Designing a minibinder against a dehydratase medium subunit

The target is the medium subunit of a dehydratase from Bacillota, or possibly one domain of it.

Target sequence: MNNKPSINIYYSNLIKDHSLYTQLLWGIEEEGLPYQCVSKELNNALELAYAAAESSRLSVGIGIDSTGDIILHYQKLDKDKPLFKINIDEGYANLRKLGANSARLIKGIPFKSFEENIEFQEYMKEEKFKVLHDVKNKNTKKENIDLKKIVTAVIEKLYGEGV

Starting minibinder, 67 residues: SKEEEIEKVLKRLVKRFQLVLERMGRKLAEADGEDPEEMVEIMTKALAKMQNAVKDAMGDLERVLSQ

Co-folded model of the target and the binder:
Amino acid sequence: MNNKPSINIYYSNLIKDHSLYTQLLWGIEEEGLPYQCVSKELNNALELAYAAAESSRLSVGIGIDSTGDIILHYQKLDKDKPLFKINIDEGYANLRKLGANSARLIKGIPFKSFEENIEFQEYMKEEKFKVLHDVKNKNTKKENIDLKKIVTAVIEKLYGEGV
Amino acid sequence: SKEEEIEKVLKRLVKRFQLVLERMGRKLAEADGEDPEEMVEIMTKALAKMQNAVKDAMGDLERVLSQ
Repeated sequence: MNNKPSINIYYSNLIKDHSLYTQLLWGIEEEGLPYQCVSKELNNALELAYAAAESSRLSVGIGIDSTGDIILHYQKLDKDKPLFKINIDEGYANLRKLGANSARLIKGIPFKSFEENIEFQEYMKEEKFKVLHDVKNKNTKKENIDLKKIVTAVIEKLYGEGV
Repeated sequence: SKEEEIEKVLKRLVKRFQLVLERMGRKLAEADGEDPEEMVEIMTKALAKMQNAVKDAMGDLERVLSQ
């Protein structure tokens, strides 16, 4: 069992629902390399990734902690300088790409680039622009934009009618 | 069943929201509360991450409903 070459994935035992991370595994499978997943009592993605890389006959490790951080590491790098770090809050597409990149590291082929949410970026531009536009256009004497209005607008978006 | 798969998608969405809100709370506590622009940026990034979670959940639901 320890003799099989694999990409090792160590994850915190605080993670109870592993289905959040399924696309990581799909990314590795699509590149055709074996992997093993092991639960650990440690809850630090960097420590987990480095230990996974040290234990891997392929020298490649992935660490996942309960904050949703995912780190791809390689045994010969300095512990504090992993190859990639993402978070689950960046979306499943980046999780799948991190999995693929762990295999691509072994194959020696170019890494996939991580994505940003362009649709949301445009939405957030519009919201910030509307708030800044409303404040600045009301009075040219004000040098300071009323930052209280900006904070209030964001809070109202998060929690509704600002009660 | 499809109902069970939908429930799993929604549970993952809730977990994603919990993670975003926990990280936002820690960053707001660290920001000292004296810099409104930093607070707005932290909240704005949290909204972006929640929209990523919703987008992923909608994609999952489309797969479940098309099966």

The site on the target includes a loop around Leu20, the region around Thr67, a partly acidic stretch from Asn87 to Tyr92, and a largely hydrophobic helical surface bearing Phe120, Met124, Val131 and Leu147. The binder faces it with two helices. Every structure here, like every gain, loss or tie in binding, is a computed estimate rather than a measurement.

Q: In the model, does the binder substitution Q51E tighten or loosen the complex?

A: It loosens the modelled complex greatly. Gln51, on helix 2, rests against the target's Phe120, whereas the glutamate variant has no reliable pose. A negative charge may be costly to bury beside that ring.

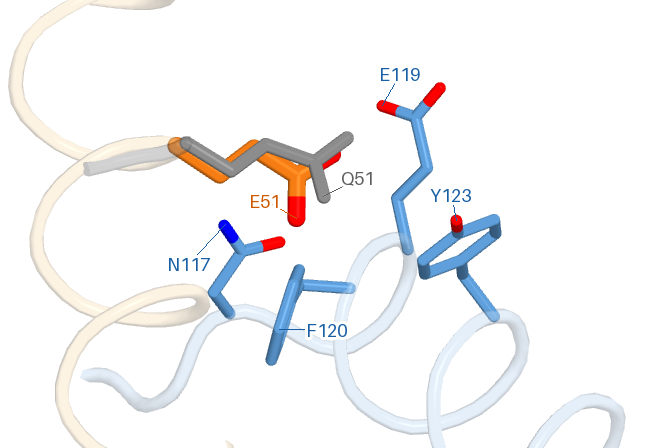
Q51E near target Asn117, Glu119 and Phe120, with the old side chain gray, the new one orange and target residues blue. These views use one predicted model apiece and draw its polar contacts as dashes; the text counts only contacts that most of the models share.

Q: Is the R16V variant predicted to bind better than the starting design?

A: No, it is predicted to do far worse. Arg16, on helix 1, lies against the target's Leu20 and Ile88 and hydrogen-bonds to the Ile88 backbone. Valine is short and cannot make that bond, which may be why no convincing complex emerges.

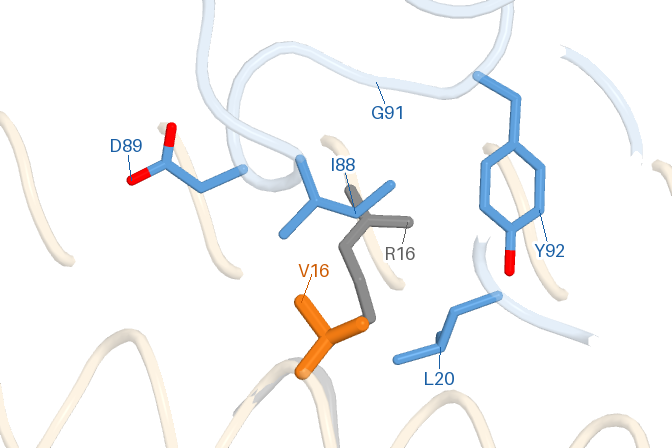
R16V beside target Leu20 and Ile88.

Q: Is R12Q likely to make the binder stickier toward the target?

A: No, likely much less sticky. Arg12, on helix 1, hydrogen-bonds to the target's Ser19 and touches Leu20. With glutamine, the binder's placement becomes uncertain, suggesting that this loop calls for arginine's reach or charge.

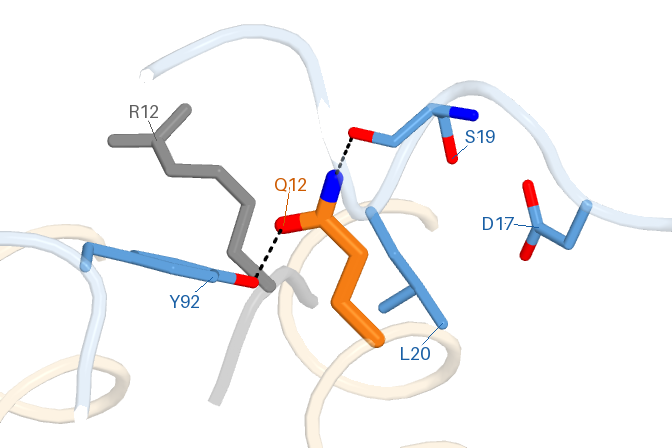
R12Q beside target Asp17, Ser19 and Leu20.

Q: Does the D56E variant show enhanced predicted affinity over the starting design?

A: No, predicted affinity is diminished. On helix 2, either acid contacts the target's Gly91 and Tyr92 and hydrogen-bonds to the Tyr92 backbone. Elsewhere, binder Arg12 loses its bond to target Ser19, and binder Arg16 gives up target Ile88 while gaining Tyr92. The extra methylene may nudge helix 1 out of place.

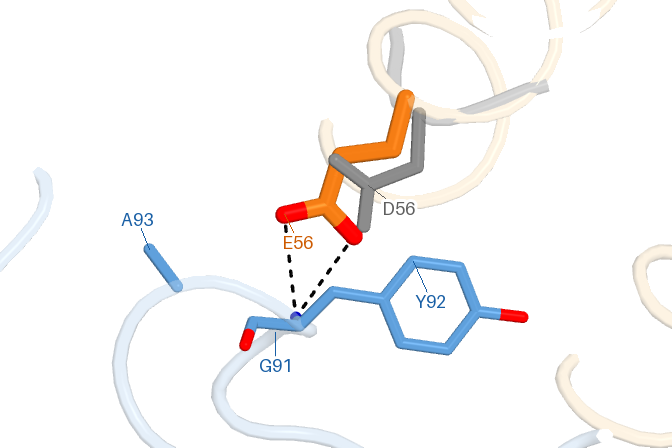
D56E beside target Gly91 and Tyr92.

Q: Should P36F be considered a gain-of-binding variant?

A: No, it is predicted to lose binding heavily. Pro36, on helix 2, has no consistent target contact here, yet the variant cannot be placed with confidence. The contacts do not explain this; proline may help shape the binder itself.

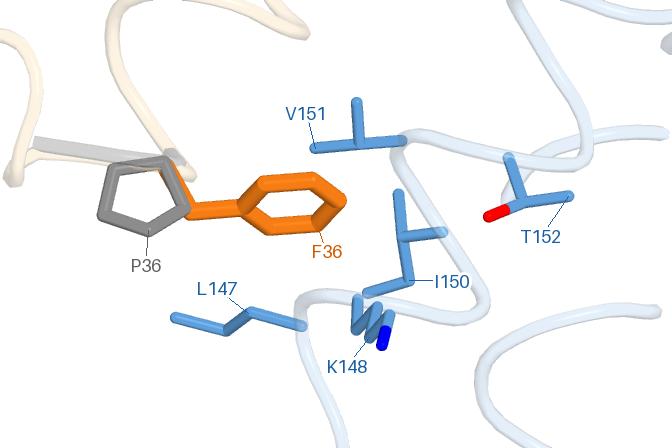
P36F laid onto the earlier pose, near target Leu147 and Val151.

Q: Would R63T likely compromise the binder's hold on the target?

A: Unlikely; the predicted hold stays about the same. Arg63, on helix 2, only grazes the target's Gln23, and threonine makes no lasting contact, so little seems at stake. Binder Met39 gains contact with target Leu147 without evident benefit, and the starting design stays.

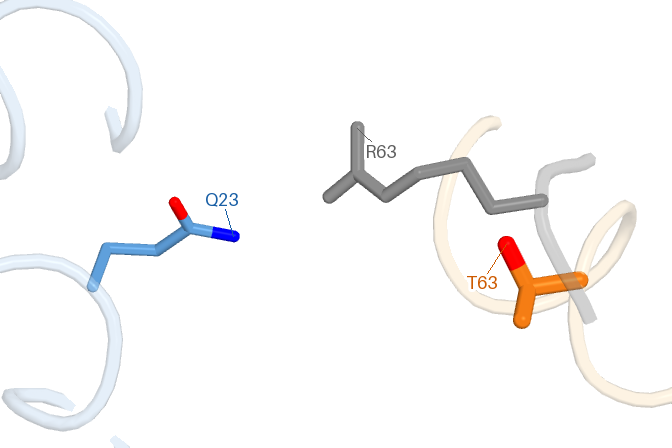
R63T near target Gln23.

Q: Does R23Y tighten or loosen the modelled complex?

A: It loosens the modelled complex. Arg23, on helix 1, forms a salt bridge with the target's Asp69, while tyrosine finds no steady partner. This acidic neighborhood probably suits a positive charge better than a neutral ring.

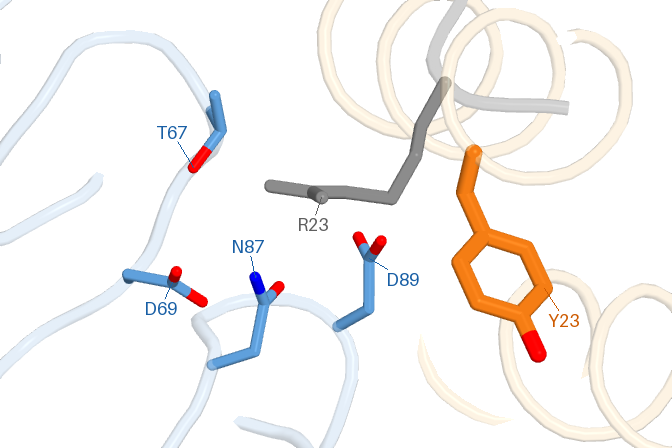
R23Y near target Asp69, Asn87 and Asp89.

Q: Is the V20T variant expected to outperform the starting design at binding?

A: Yes, it is predicted to outperform it, and becomes the best design so far. On helix 1, both side chains merely brush the target's Asp89. New contacts appear elsewhere: binder Arg23 meets target Asn87, binder Met43 meets target Leu147, and binder Asp60 hydrogen-bonds to target Tyr92. Threonine is about valine's size but polar, and may let the binder settle more comfortably beside the acid.

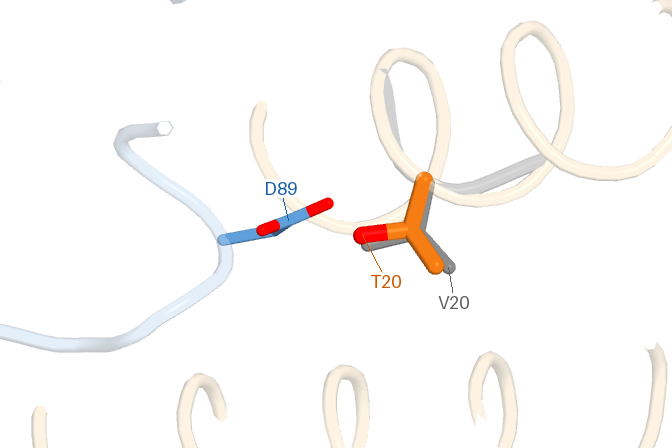
V20T near target Asp89.

Q: Is Q18R likely to make this new design stickier?

A: No, it is expected to be far less sticky. Gln18, on helix 1, touches the target's Tyr159 and shares a backbone hydrogen bond with it. Arginine leaves no dependable pose, perhaps because its length or charge fits poorly there.

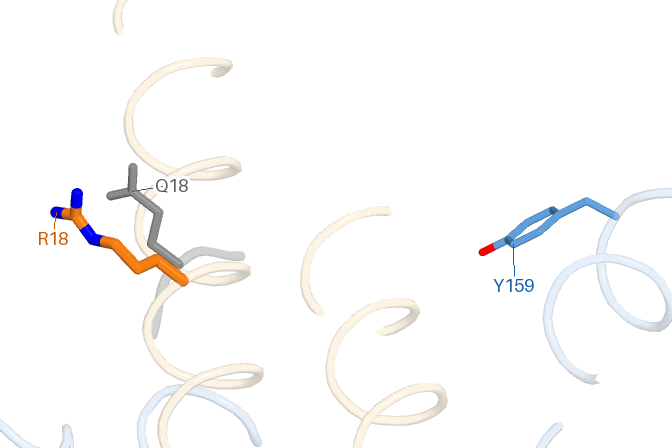
Q18R beside target Tyr159.

Q: Does the T20Y variant show enhanced computed affinity over the best design so far?

A: No, computed affinity is sharply diminished. Thr20 lightly touches the target's Asp89, and the tyrosine variant has no credible placement. Tyrosine also carries a hydroxyl, and valine was tolerated, so bulk is the likely problem.

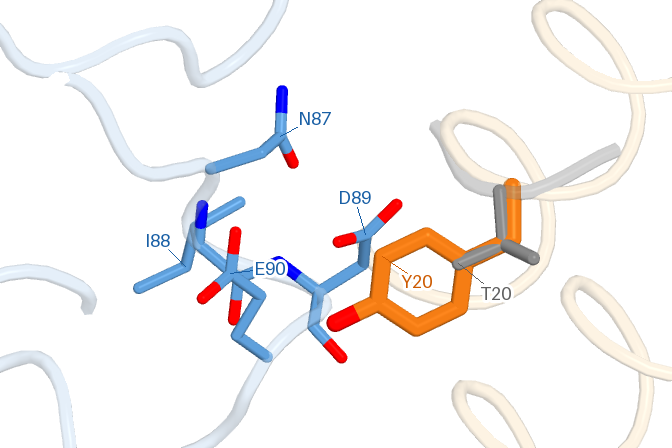
T20Y near target Asn87, Ile88 and Asp89.

Q: Does D60E count as a gain-of-binding variant?

A: Yes, the predicted gain is large, and D60E is carried forward with V20T. Asp60, on helix 2, touches and hydrogen-bonds to the target's Tyr92; glutamate keeps only the packing. Binder Lys49 also loses its salt bridge to target Asp89, and binder Asn52 its bond to the backbone of target Glu90. These losses do not explain the gain, though the longer side chain may meet the ring with less strain.

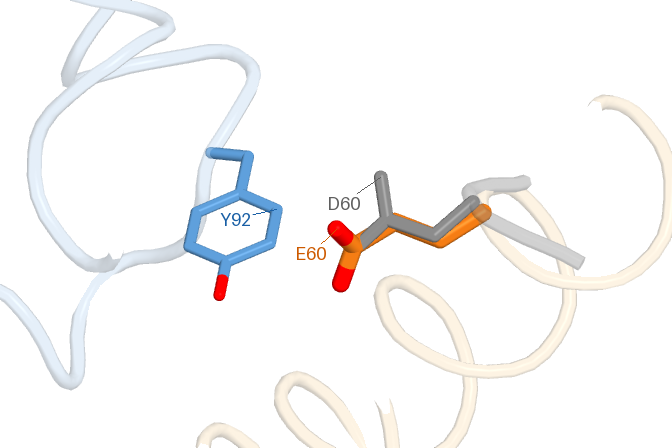
D60E beside target Tyr92.

Q: Would L47Q likely compromise the binder's hold?

A: Yes, the predicted hold weakens. Leu47, on helix 2, sits against the target's Phe120; glutamine loses that contact and the binder shifts. Binder Val40 now reaches target Val131 and binder Lys49 regains its salt bridge, but these apparently cannot replace hydrophobic packing on the ring.

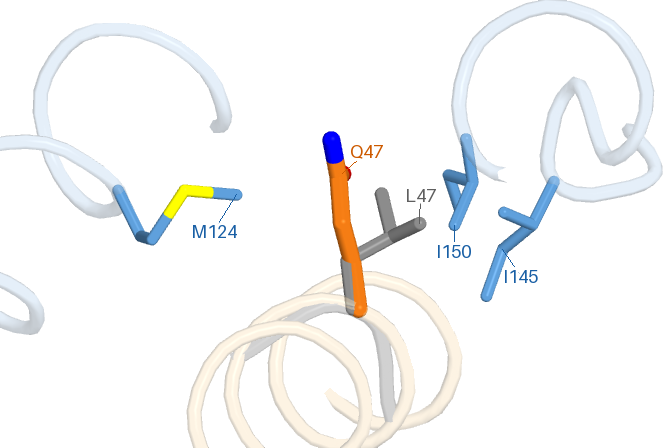
L47Q near target Met124, Ile145 and Ile150.

Q: In the model, does T44F tighten or loosen the complex?

A: It tightens the modelled complex, and is kept. Thr44, on helix 2, contacts only the target's Met124, while phenylalanine also reaches Glu127, Lys128 and Val131. The ring probably covers both hydrophobic side chains and the carbon stems of charged ones. Binder Lys15, Met39 and Val40 also gain contact with target Leu20, Ile145 and Val131, respectively.

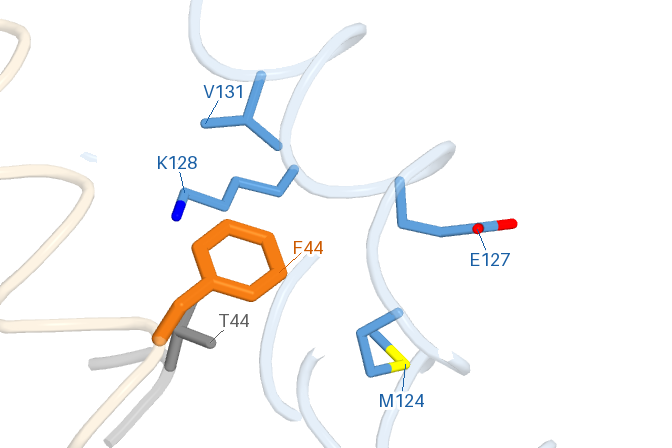
T44F beside target Met124, Glu127, Lys128 and Val131.

Q: Is the R16Y variant predicted to outperform the best design so far?

A: No, its predicted binding falls far short. Arg16 still contacts the target's Leu20 and bonds to the Ile88 backbone, and tyrosine yields no trustworthy pose. Since a small hydrophobe and a large aromatic both fare badly, arginine's flexible reach and charged, hydrogen-bonding tip seem to matter.

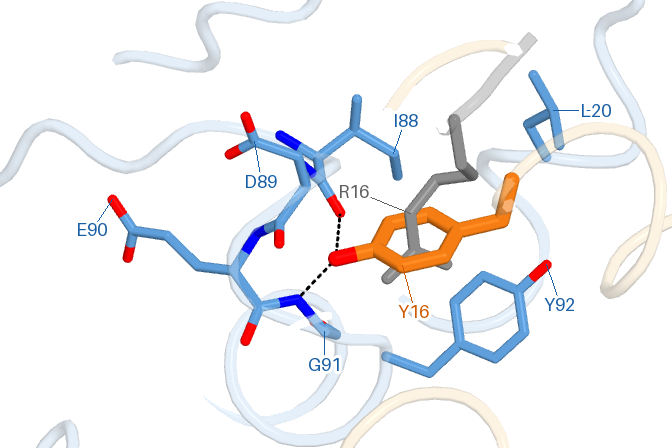
R16Y near target Leu20, Ile88 and Tyr92.

Q: Is K49G likely to make the binder stickier?

A: No, predicted binding is about unchanged, and lysine stays. In the best design so far, Lys49 on helix 2 again forms a salt bridge with the target's Asp89, which glycine scarcely reaches. This bridge comes and goes between models and probably contributes little.

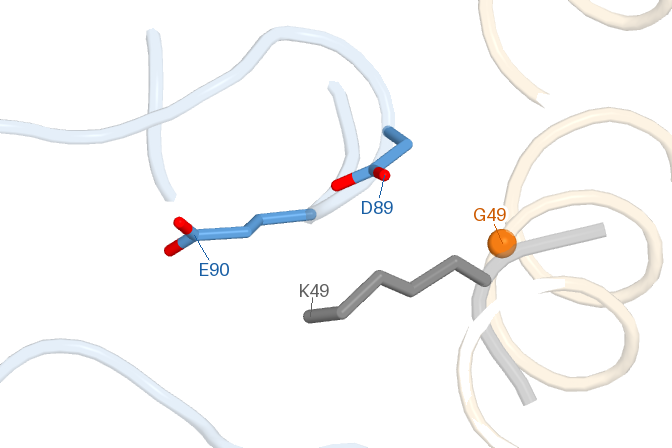
K49G near target Asp89 and Glu90.

Q: Does the V40I variant show enhanced predicted affinity over the best design so far?

A: No, predicted affinity is comparable, and valine stays. Val40, on helix 2, touches the target's Val131 and Leu132; isoleucine adds Val135 and Leu147. Binder Leu21, Leu28 and Met39 pick up target Ile155, Val151 and Lys148, respectively. However, binder Lys15 loses target Leu20, and binder Met39 and Met43 lose target Ile145, so the changes may cancel.

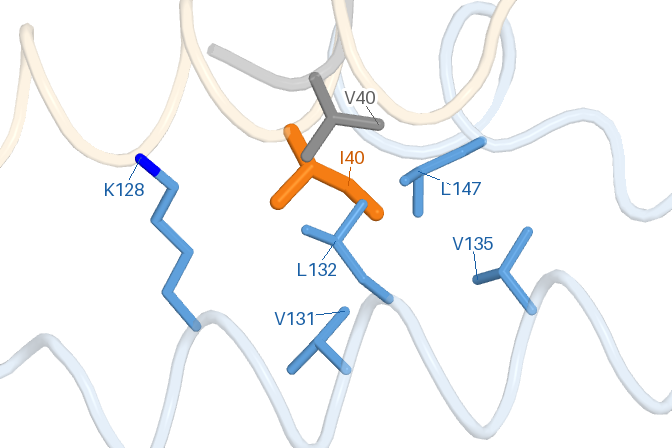
V40I beside target Val131, Leu132, Val135 and Leu147.

The best design overall carries V20T, T44F and D60E, and is predicted to bind far better than the start, with a confidently modelled interface.

Final sequence: SKEEEIEKVLKRLVKRFQLTLERMGRKLAEADGEDPEEMVEIMFKALAKMQNAVKDAMGELERVLSQ

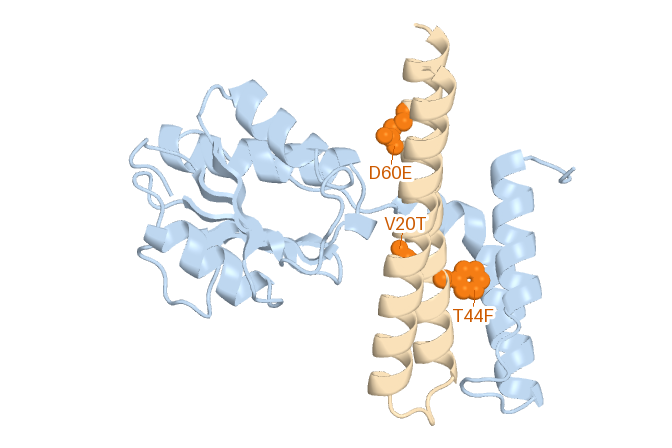
The final complex, with the target pale blue, the binder pale orange, and the V20T, T44F and D60E side chains as orange spheres.

On the binder's helix 1, the predictions favor arginines at 12 and 16, hydrogen-bonding to the target's Ser19 and Ile88 backbone. They favor another at 23 to pair with a target acid, Asp69 at the start and Asp89 in the final model. Binder position 20 does best with small, polar threonine.

On helix 2, they favor an aromatic ring at 44 against the target's Met124 to Val131 surface, with hydrophobic leucine at 47 and neutral glutamine at 51 against target Phe120. Around target Tyr92, the preferred length of acid depends on the binder position: aspartate at 56, glutamate at 60.

The predictions argue against bulk at binder position 20, polarity at 47, negative charge at 51, and replacing the three arginines. They also favor keeping binder Gln18 over arginine and Pro36 over phenylalanine. Binder positions 40, 49 and 63 tolerate the substitutions tried, and added contacts alone do not reliably signal better predicted binding.